The target was an SDR family NAD(P)-dependent oxidoreductase from Gammaproteobacteria.

Target sequence: VPLQDYERAAWDRVIAVNLTAVYAVSRIFVPGMKQRKSGRIINIASVAGVRGLADGSAYGASKAGVIGFSIGLSKELVADGISVN

Starting minibinder sequence: MTFYFYVETGKGDYLIIVSFPGVYDDDEEEAKEVKKLLKDMIEEVRETLESFAKKNKGLKEVKSEIVSSGSKVDKADVEEAKKEVIKAIKEAFS

In silico complex, binder last:
């Protein structure tokens, strides 16, 4: 789908499903890991986002967002003995 | 679509979050292409897990959930992908 025809709702859905979901899941499990001072979070986002051509830019953006989120969260949690990759 | 897998081991817990491409339109040709890509991505996941799980063979339990699919991918393909990741986790940590 050409960018000019790519509906905002479709963009928002991809972001919600692939980026916001990562934040939401992490938020559920981090408190327990912090209490235990132990844990590892591994984010695996496929490079095959190009194959979703109609959604390619949105998926690519979400993947880059997961990388940035992981880096930021890793810095926040390192003192708690938790790694984020 | 996004899955999480919570892996309990004797040496600590892992939260594994996996994102796969989805199909958000009624497009059967795109669904076929995504199915092929799912197989390639499962191998990518397997390699990643093997790297992170090195020498941690203390697997106790795996809990998993589909967090947000939002995708029109065939449910059978979704379940197969979930099963393949669980298999990869068990192989990596067992």
């Amino acid at each position: 789908v050409p960018l000019q025809d790519y509906e905002r709702a479709a963009w928002d859905r991809v972001i919600a499903v692939n980026l916001t979901a990562v934040y939401a899941v992490s938020r559920i499990f981090v408190p327990g890991m912090k209490q235990r001072k132990s844990g590892r979070i591994i984010n695996i986002a496929s490079v095959a986002g190009v194959r979703g051509l109609a959604d390619g830019s949105a998926y690519g953006a979400s993947k880059a967002g997961v990388i940035g989120f992981s880096i930021g969260l890793s810095k926040e949690l390192v003192a708690d003995g938790i790694s984020v990759n | 679509m996004t899955f999480y897998f919570y892996v309990e081991t004797g040496k600590g817990d892992y939260l594994i979050i996996v994102s796969f491409p989805g199909v958000y339109d009624d497009d059967e040709e795109e669904a076929k292409e995504v199915k092929k890509l799912l197989k390639d991505m499962i191998e990518e996941v397997r390699e990643t897990l093997e790297s992170f799980a090195k020498k941690n063979k203390g697997l106790k339990e795996v809990k998993s959930e589909i967090v947000s699919s939002g995708s029109k991918v065939d449910k059978a393909d979704v379940e197969e992908a979930k099963k393949e990741v669980i298999k990869a986790i068990k192989e990596a940590f067992s």

All structures and effects on binding described here were computed, not measured.

Design 1 combined D13T and K60P and was a poorer predicted binder than the starting sequence, which remained the parent. On the binder's second strand, D13 had formed a salt bridge with target R36. Threonine lost this but kept the backbone hydrogen bond to target R40. Binder position 60 had no steady target contact in either form, although proline may have disturbed the third strand, so the loss could not be assigned to the salt bridge.

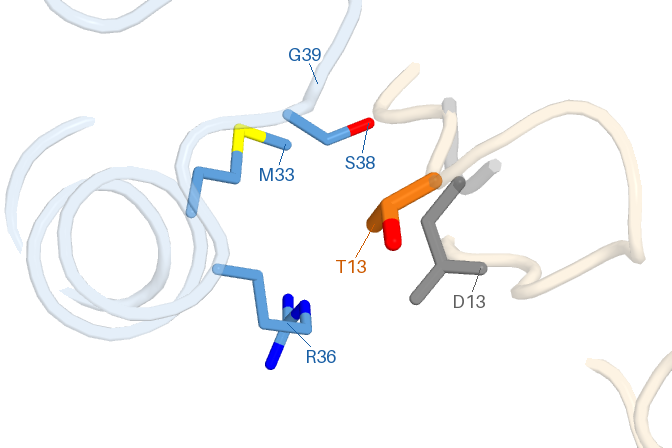
D13T beside target M33, R36, S38 and G39, with the old side chain gray, the new one orange and target residues blue. Here and below, any dashes link polar atoms that lie close in one sampled model; the text follows the consensus of the predictions, so the two can differ.

Design 2 carried L15Y and S69A, and predicted affinity fell sharply. On the second strand, L15 had rested against target V25, F29 and I41. Tyrosine kept F29 and reached target M33 but left the other two, and the binder shifted. A larger, hydroxyl-bearing ring probably suited this hydrophobic patch poorly. The loop substitution S69A removed only a glancing contact with target V17.

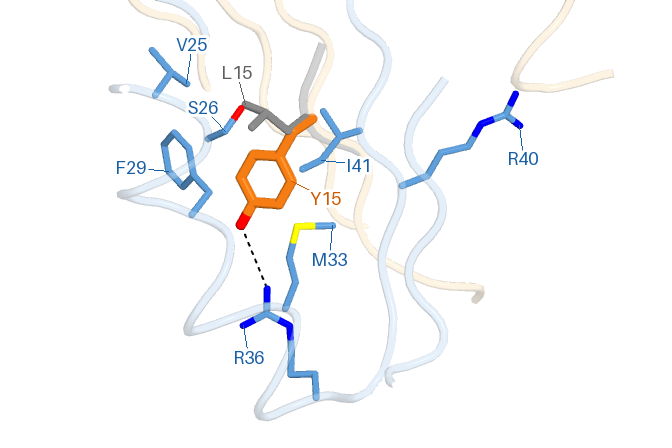
L15Y among target V25, S26, F29, M33, R36, R40 and I41.

In design 3, L37E and S68N were together expected to hurt binding. L37, in the binder's first helix, had lain against target A48 and R51. Glutamate made no lasting contact, even with the arginine, and the binder moved. On the third strand, N68 touched target V17 as serine had, leaving L37E as the more visible change, though it was not isolated.

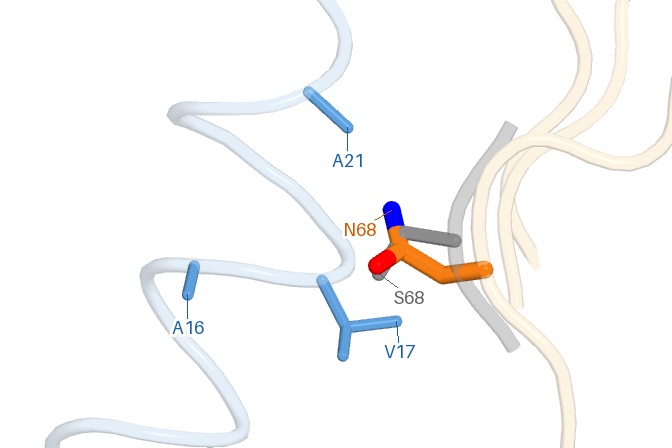
S68N near target A16, V17 and A21.

Design 4, with D13K and S68G, was expected to be a weaker binder. K13 kept the backbone bond to target R40 but placed a positive charge beside target R36, where there had been a salt bridge. G68, lacking a side chain, only grazed target V17. Charge repulsion and lost packing were both plausible costs.

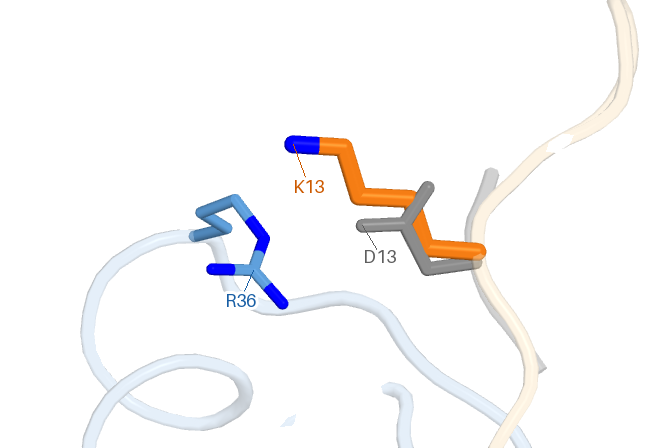
D13K next to target R36.

Design 5 introduced L37W and V45F in the first helix, and predicted affinity fell. W37 met target G49 in place of A48 and R51. F45 stayed on target I44, while binder V18 lost its contact with that residue. The aromatic rings may have been too bulky to preserve the packing of the parent sequence.

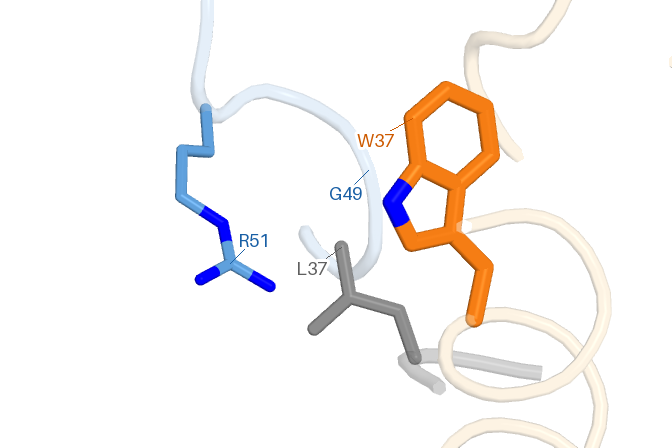
L37W with target G49 and R51, the old binder superimposed on the new pose.

S19R and S68N made design 6 a poorer predicted binder. On the second strand, S19 had paired with the backbone of target I44. Arginine kept that bond, added one to target S46 and reached target N18, V22 and V66, while N68 stayed on target V17. However, the binder shifted and its Y14, Y24 and L37 each lost packing, which may have offset the gains.

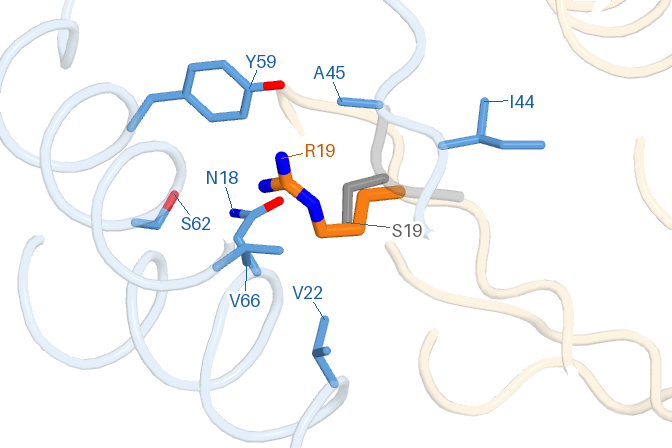
S19R among target N18, V22, I44, A45, Y59, S62 and V66.

Design 7 paired S19F with L37Y and was expected to bind more weakly. F19 lay against a broad target surface that included N18, V22, A45 and Y59, and extended the backbone pairing to target S46. Y37 made no steady contact, and binder Y14, T48 and F52 came away from target I42, I44 and R40, respectively. Filling one site apparently did not make up for losses along the target strand.

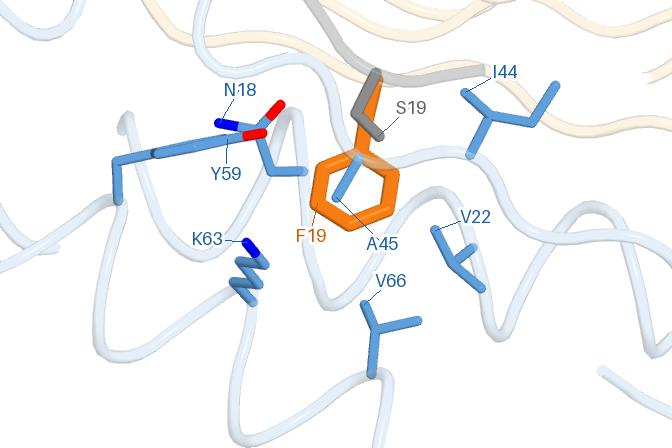
S19F among target N18, V22, I44, A45, Y59, K63 and V66.

With I17Y and S19V in design 8, predicted affinity dropped steeply. I17, on the second strand, had sat against target V22 and V25. Tyrosine left V25 and reached target I41 and N43, and the binder changed position. V19 added contact with target N18 and a backbone bond to target S46. The tyrosine may have been too large for the space by the two target valines, but the substitutions were not tested apart.

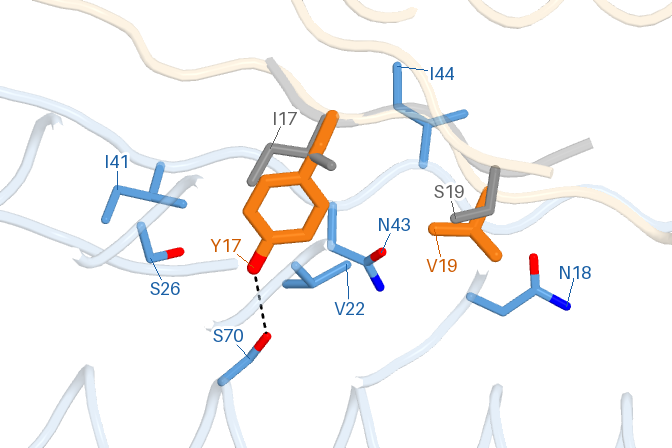
I17Y and S19V with target N18, V22, S26, I41, N43, I44 and S70.

Design 9 carried E8K and D13N and was a better predicted binder, so it became the parent sequence. Position 8, on the binder's first strand, had no steady target contact before or after. N13 kept the backbone bond to target R40 without the salt bridge to target R36, which was therefore dispensable here. In the binder's second helix, D77 gained contact with target A48 and G49, and E80 with A48, while L37 in the first helix lost its contacts. The local contacts at the substituted sites did not explain the improvement.

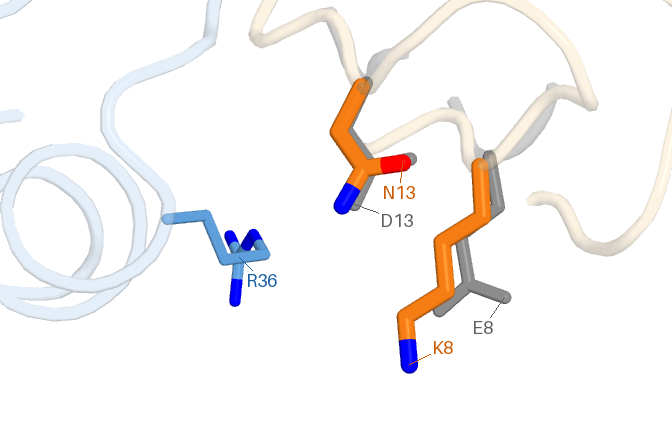
D13N and E8K, shown with target R36.

In design 10, L15F and F20Y lowered predicted affinity relative to the new parent sequence. F15 retained target V25, F29 and I41 and added S26 and M33, while Y20, further along the second strand, touched target S46 as phenylalanine had. Binder M1, T2 and P21 lost contacts with target N18, A21 and A48, respectively. Extra bulk may have been accommodated at the expense of the fit elsewhere.

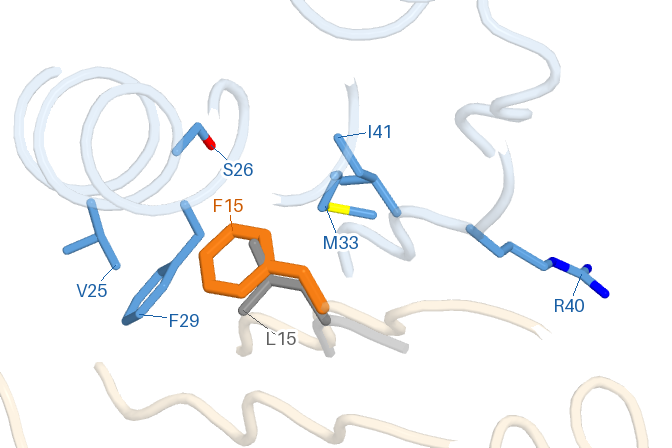
L15F among target V25, S26, F29, M33, R40 and I41.

Design 11 placed D77A and A81I in the second helix, and predicted affinity rose. A77 stayed against target A48 but gave up aspartate's contacts with target G49 and its salt bridge to target R51. I81 settled onto target A48, which alanine had only brushed. Nonpolar side chains seemed to suit this small hydrophobic loop residue, though neither substitution could be credited alone. Both were carried into the parent sequence.

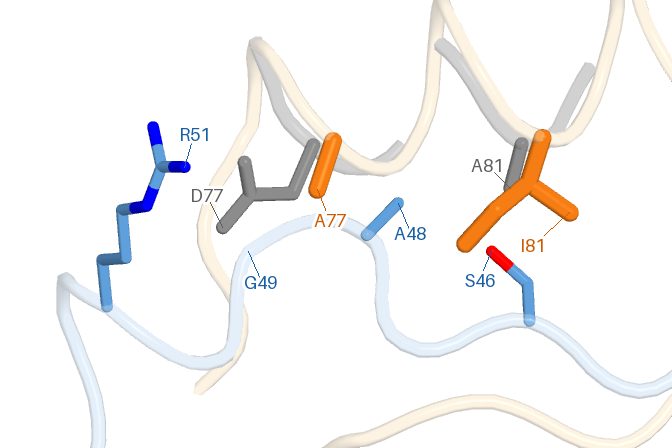
D77A and A81I beside target S46, A48, G49 and R51.

Design 12, with Y14E and I17Y, was a much poorer predicted binder. On the second strand, E14 added a salt bridge to target R40. Y17 retained target V22 and V25, reached I41 and N43, and hydrogen bonded to target S26. Even so, the binder shifted and its S19 lost hydrogen bonds to target N18. Both designs containing I17Y had now moved and fared badly, which implicated the tyrosine.

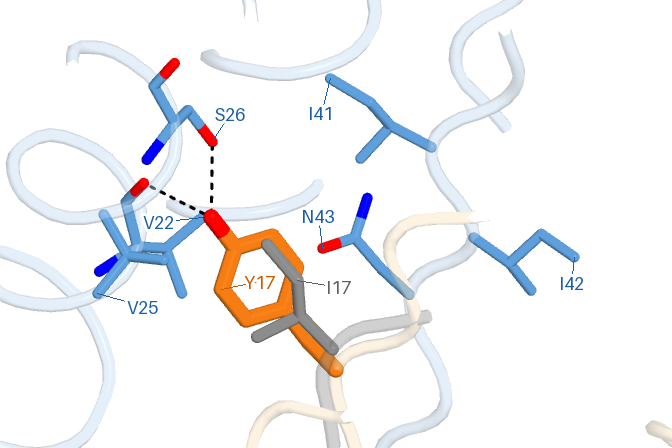
I17Y among target V22, V25, S26, I41, I42 and N43.

Y4M and I81E, in design 13, were expected to hurt. On the first strand, M4 kept the tyrosine's contacts with target V25 and F29. E81 lost contact with target A48, the binder moved, and its N13 no longer paired with target R40. This was consistent with a preference for a nonpolar residue at binder position 81, although losing the ring at position 4 may also have mattered.

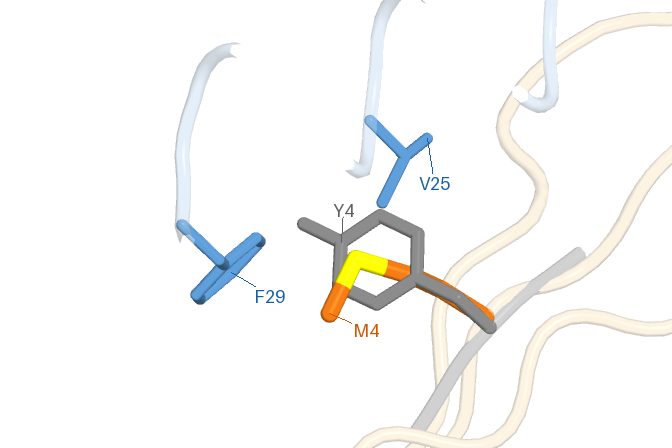
Y4M against target V25 and F29.

Design 14 combined I17Q and V67F and was expected to be a far weaker binder. Q17 still touched target V22 and V25 and formed hydrogen bonds to target S26 and N43. On the third strand, F67 kept target V25 and added A21. The binder was displaced, and the new bonds may not have repaid the cost of burying a polar amide beside the valines.

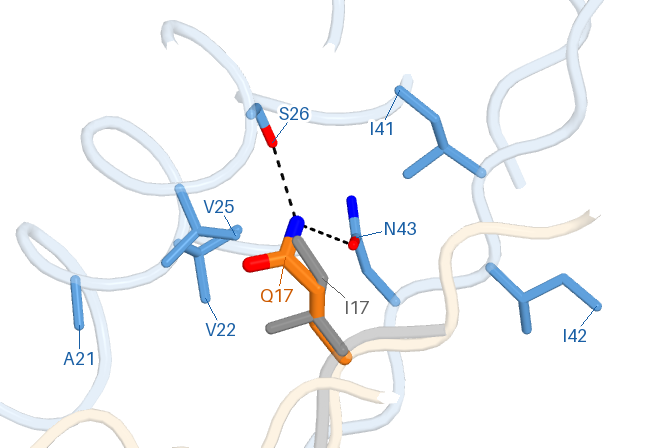
I17Q among target A21, V22, V25, S26, I41, I42 and N43.

Design 15 carried I17S and P21F, and its predicted affinity fell far below that of the parent sequence. S17 hydrogen bonded to target N43 but no longer reached target V22 or V25. P21, in the loop after the binder's second strand, had nestled against target V47, A48, V50 and Y59, and phenylalanine kept only Y59. The binder shifted, probably because two hydrophobic anchors were weakened at once.

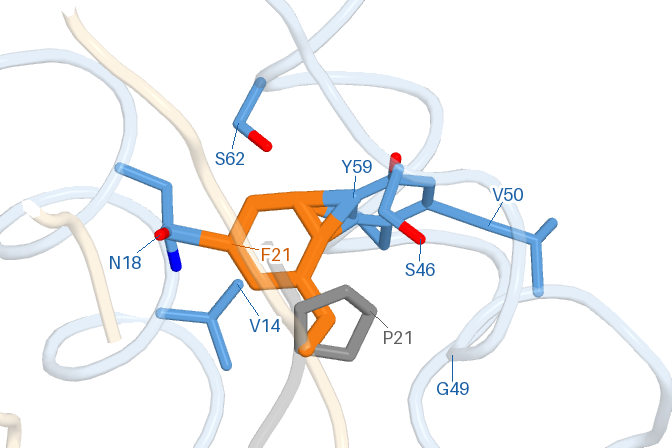
P21F with target V14, N18, S46, G49, V50, Y59 and S62.

In design 16, V18L and E84K were expected to hurt binding severely. On the second strand, L18 stayed on target I44. In the second helix, E84 had only skimmed the target, whereas lysine leaned on target I44 and bonded to the backbone of target A45. Binder I16 left target I42, and binder S19 lost hydrogen bonds to target N18. Crowding around I44 was possible, but the contacts did not clearly explain so large a fall.

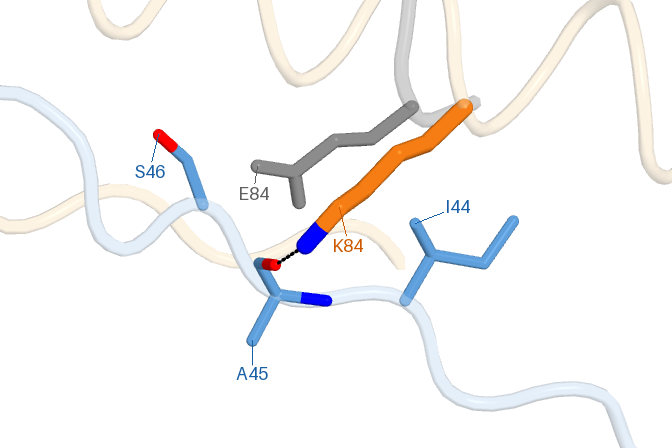
E84K beside target I44, A45 and S46.

I81L and E84D made design 17 a much poorer predicted binder. L81 only brushed target S46 and A48, losing isoleucine's firmer contact with A48, while D84 gained a hydrogen bond to target S46. Binder S19, G22 and Y24 lost contacts with target N18, Y59 and V17, respectively. Since both substitutions preserved chemical character, side-chain shape on this helix appeared to matter.

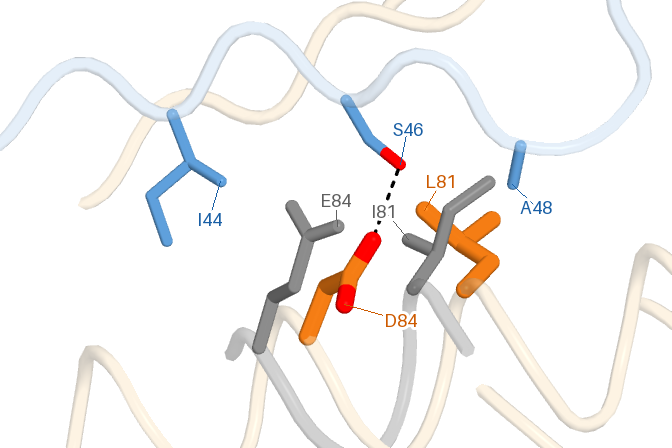
E84D and I81L near target I44, S46 and A48.

For design 18, with I17T and Y24F, predicted affinity fell sharply. Threonine is branched like isoleucine, yet it behaved like serine, bonding to target N43 and losing target V22 and V25. In the binder's loop, F24 lost the tyrosine's contacts with target R13 and V17, and the binder moved. Both changes probably loosened its hold on the helical part of the site.

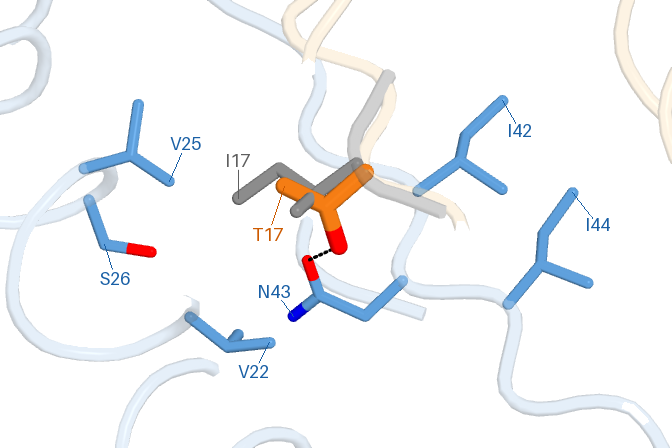
I17T among target V22, V25, S26, I42, N43 and I44.

Design 19 paired L15Q with F20W and was expected to be a much weaker binder. No reliable bound arrangement was predicted, so the new contacts could not be read. In the parent sequence, L15 had lain on target V25, F29 and I41, while F20 only grazed target N18 and S46. A polar amide on the hydrophobic patch was a plausible cause, as was the bulk of tryptophan.

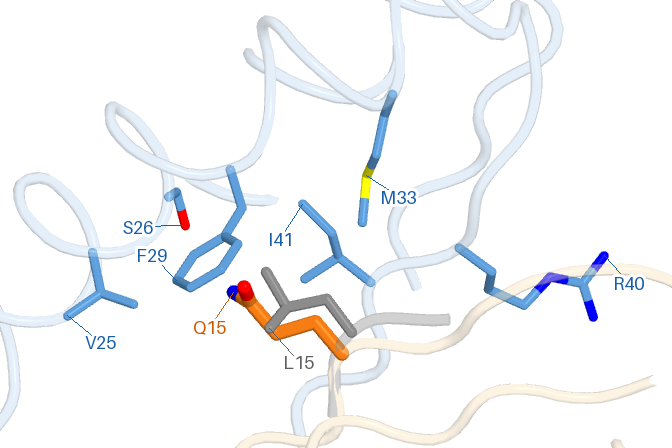
L15Q with target V25, S26, F29, M33, R40 and I41.

The best sequence overall was design 11, carrying E8K, D13N, D77A and A81I. It was a far better predicted binder than the starting sequence, and its interface was modelled with confidence.

Final sequence: MTFYFYVKTGKGNYLIIVSFPGVYDDDEEEAKEVKKLLKDMIEEVRETLESFAKKNKGLKEVKSEIVSSGSKVDKAAVEEIKKEVIKAIKEAFS

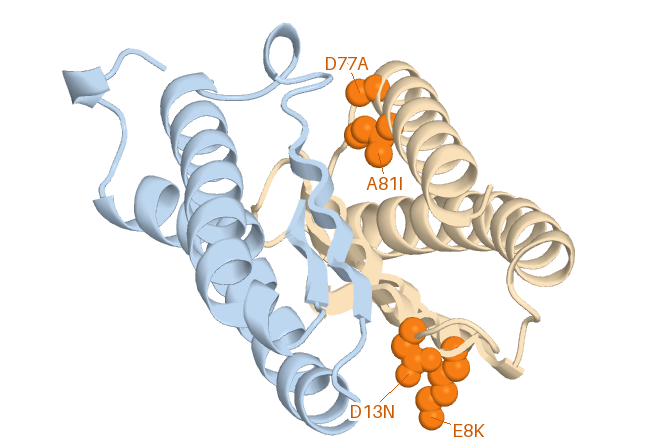
The whole final complex, with the target pale blue, the binder pale orange and side chains that differ from the start as orange spheres.

The predictions favored a binder strand whose backbone, at positions 13, 15, 17 and 19, paired with target R40, I42, I44 and S46. Along it, medium-sized aliphatic side chains, L15 and I17, covered the target's hydrophobic patch of V22, V25, F29 and I41, flanked by binder Y4, Y6 and V67. They also favored a small S19 at target N18, P21 against target V47, A48, V50 and Y59, and Y24 against target R13 and V17. On the second helix, the preferred combination was nonpolar A77 and I81 on target A48, with E84 retained. Neutral N13, together with K8, was favored despite giving up a salt bridge.

The changes to avoid were aromatic or polar residues at binder positions 15 and 17, larger residues at 19, and replacements for L37 or I81, although each was tested alongside a second substitution. Added hydrogen bonds, salt bridges or bulk did not raise predicted affinity when the existing fit along the central strand was disturbed.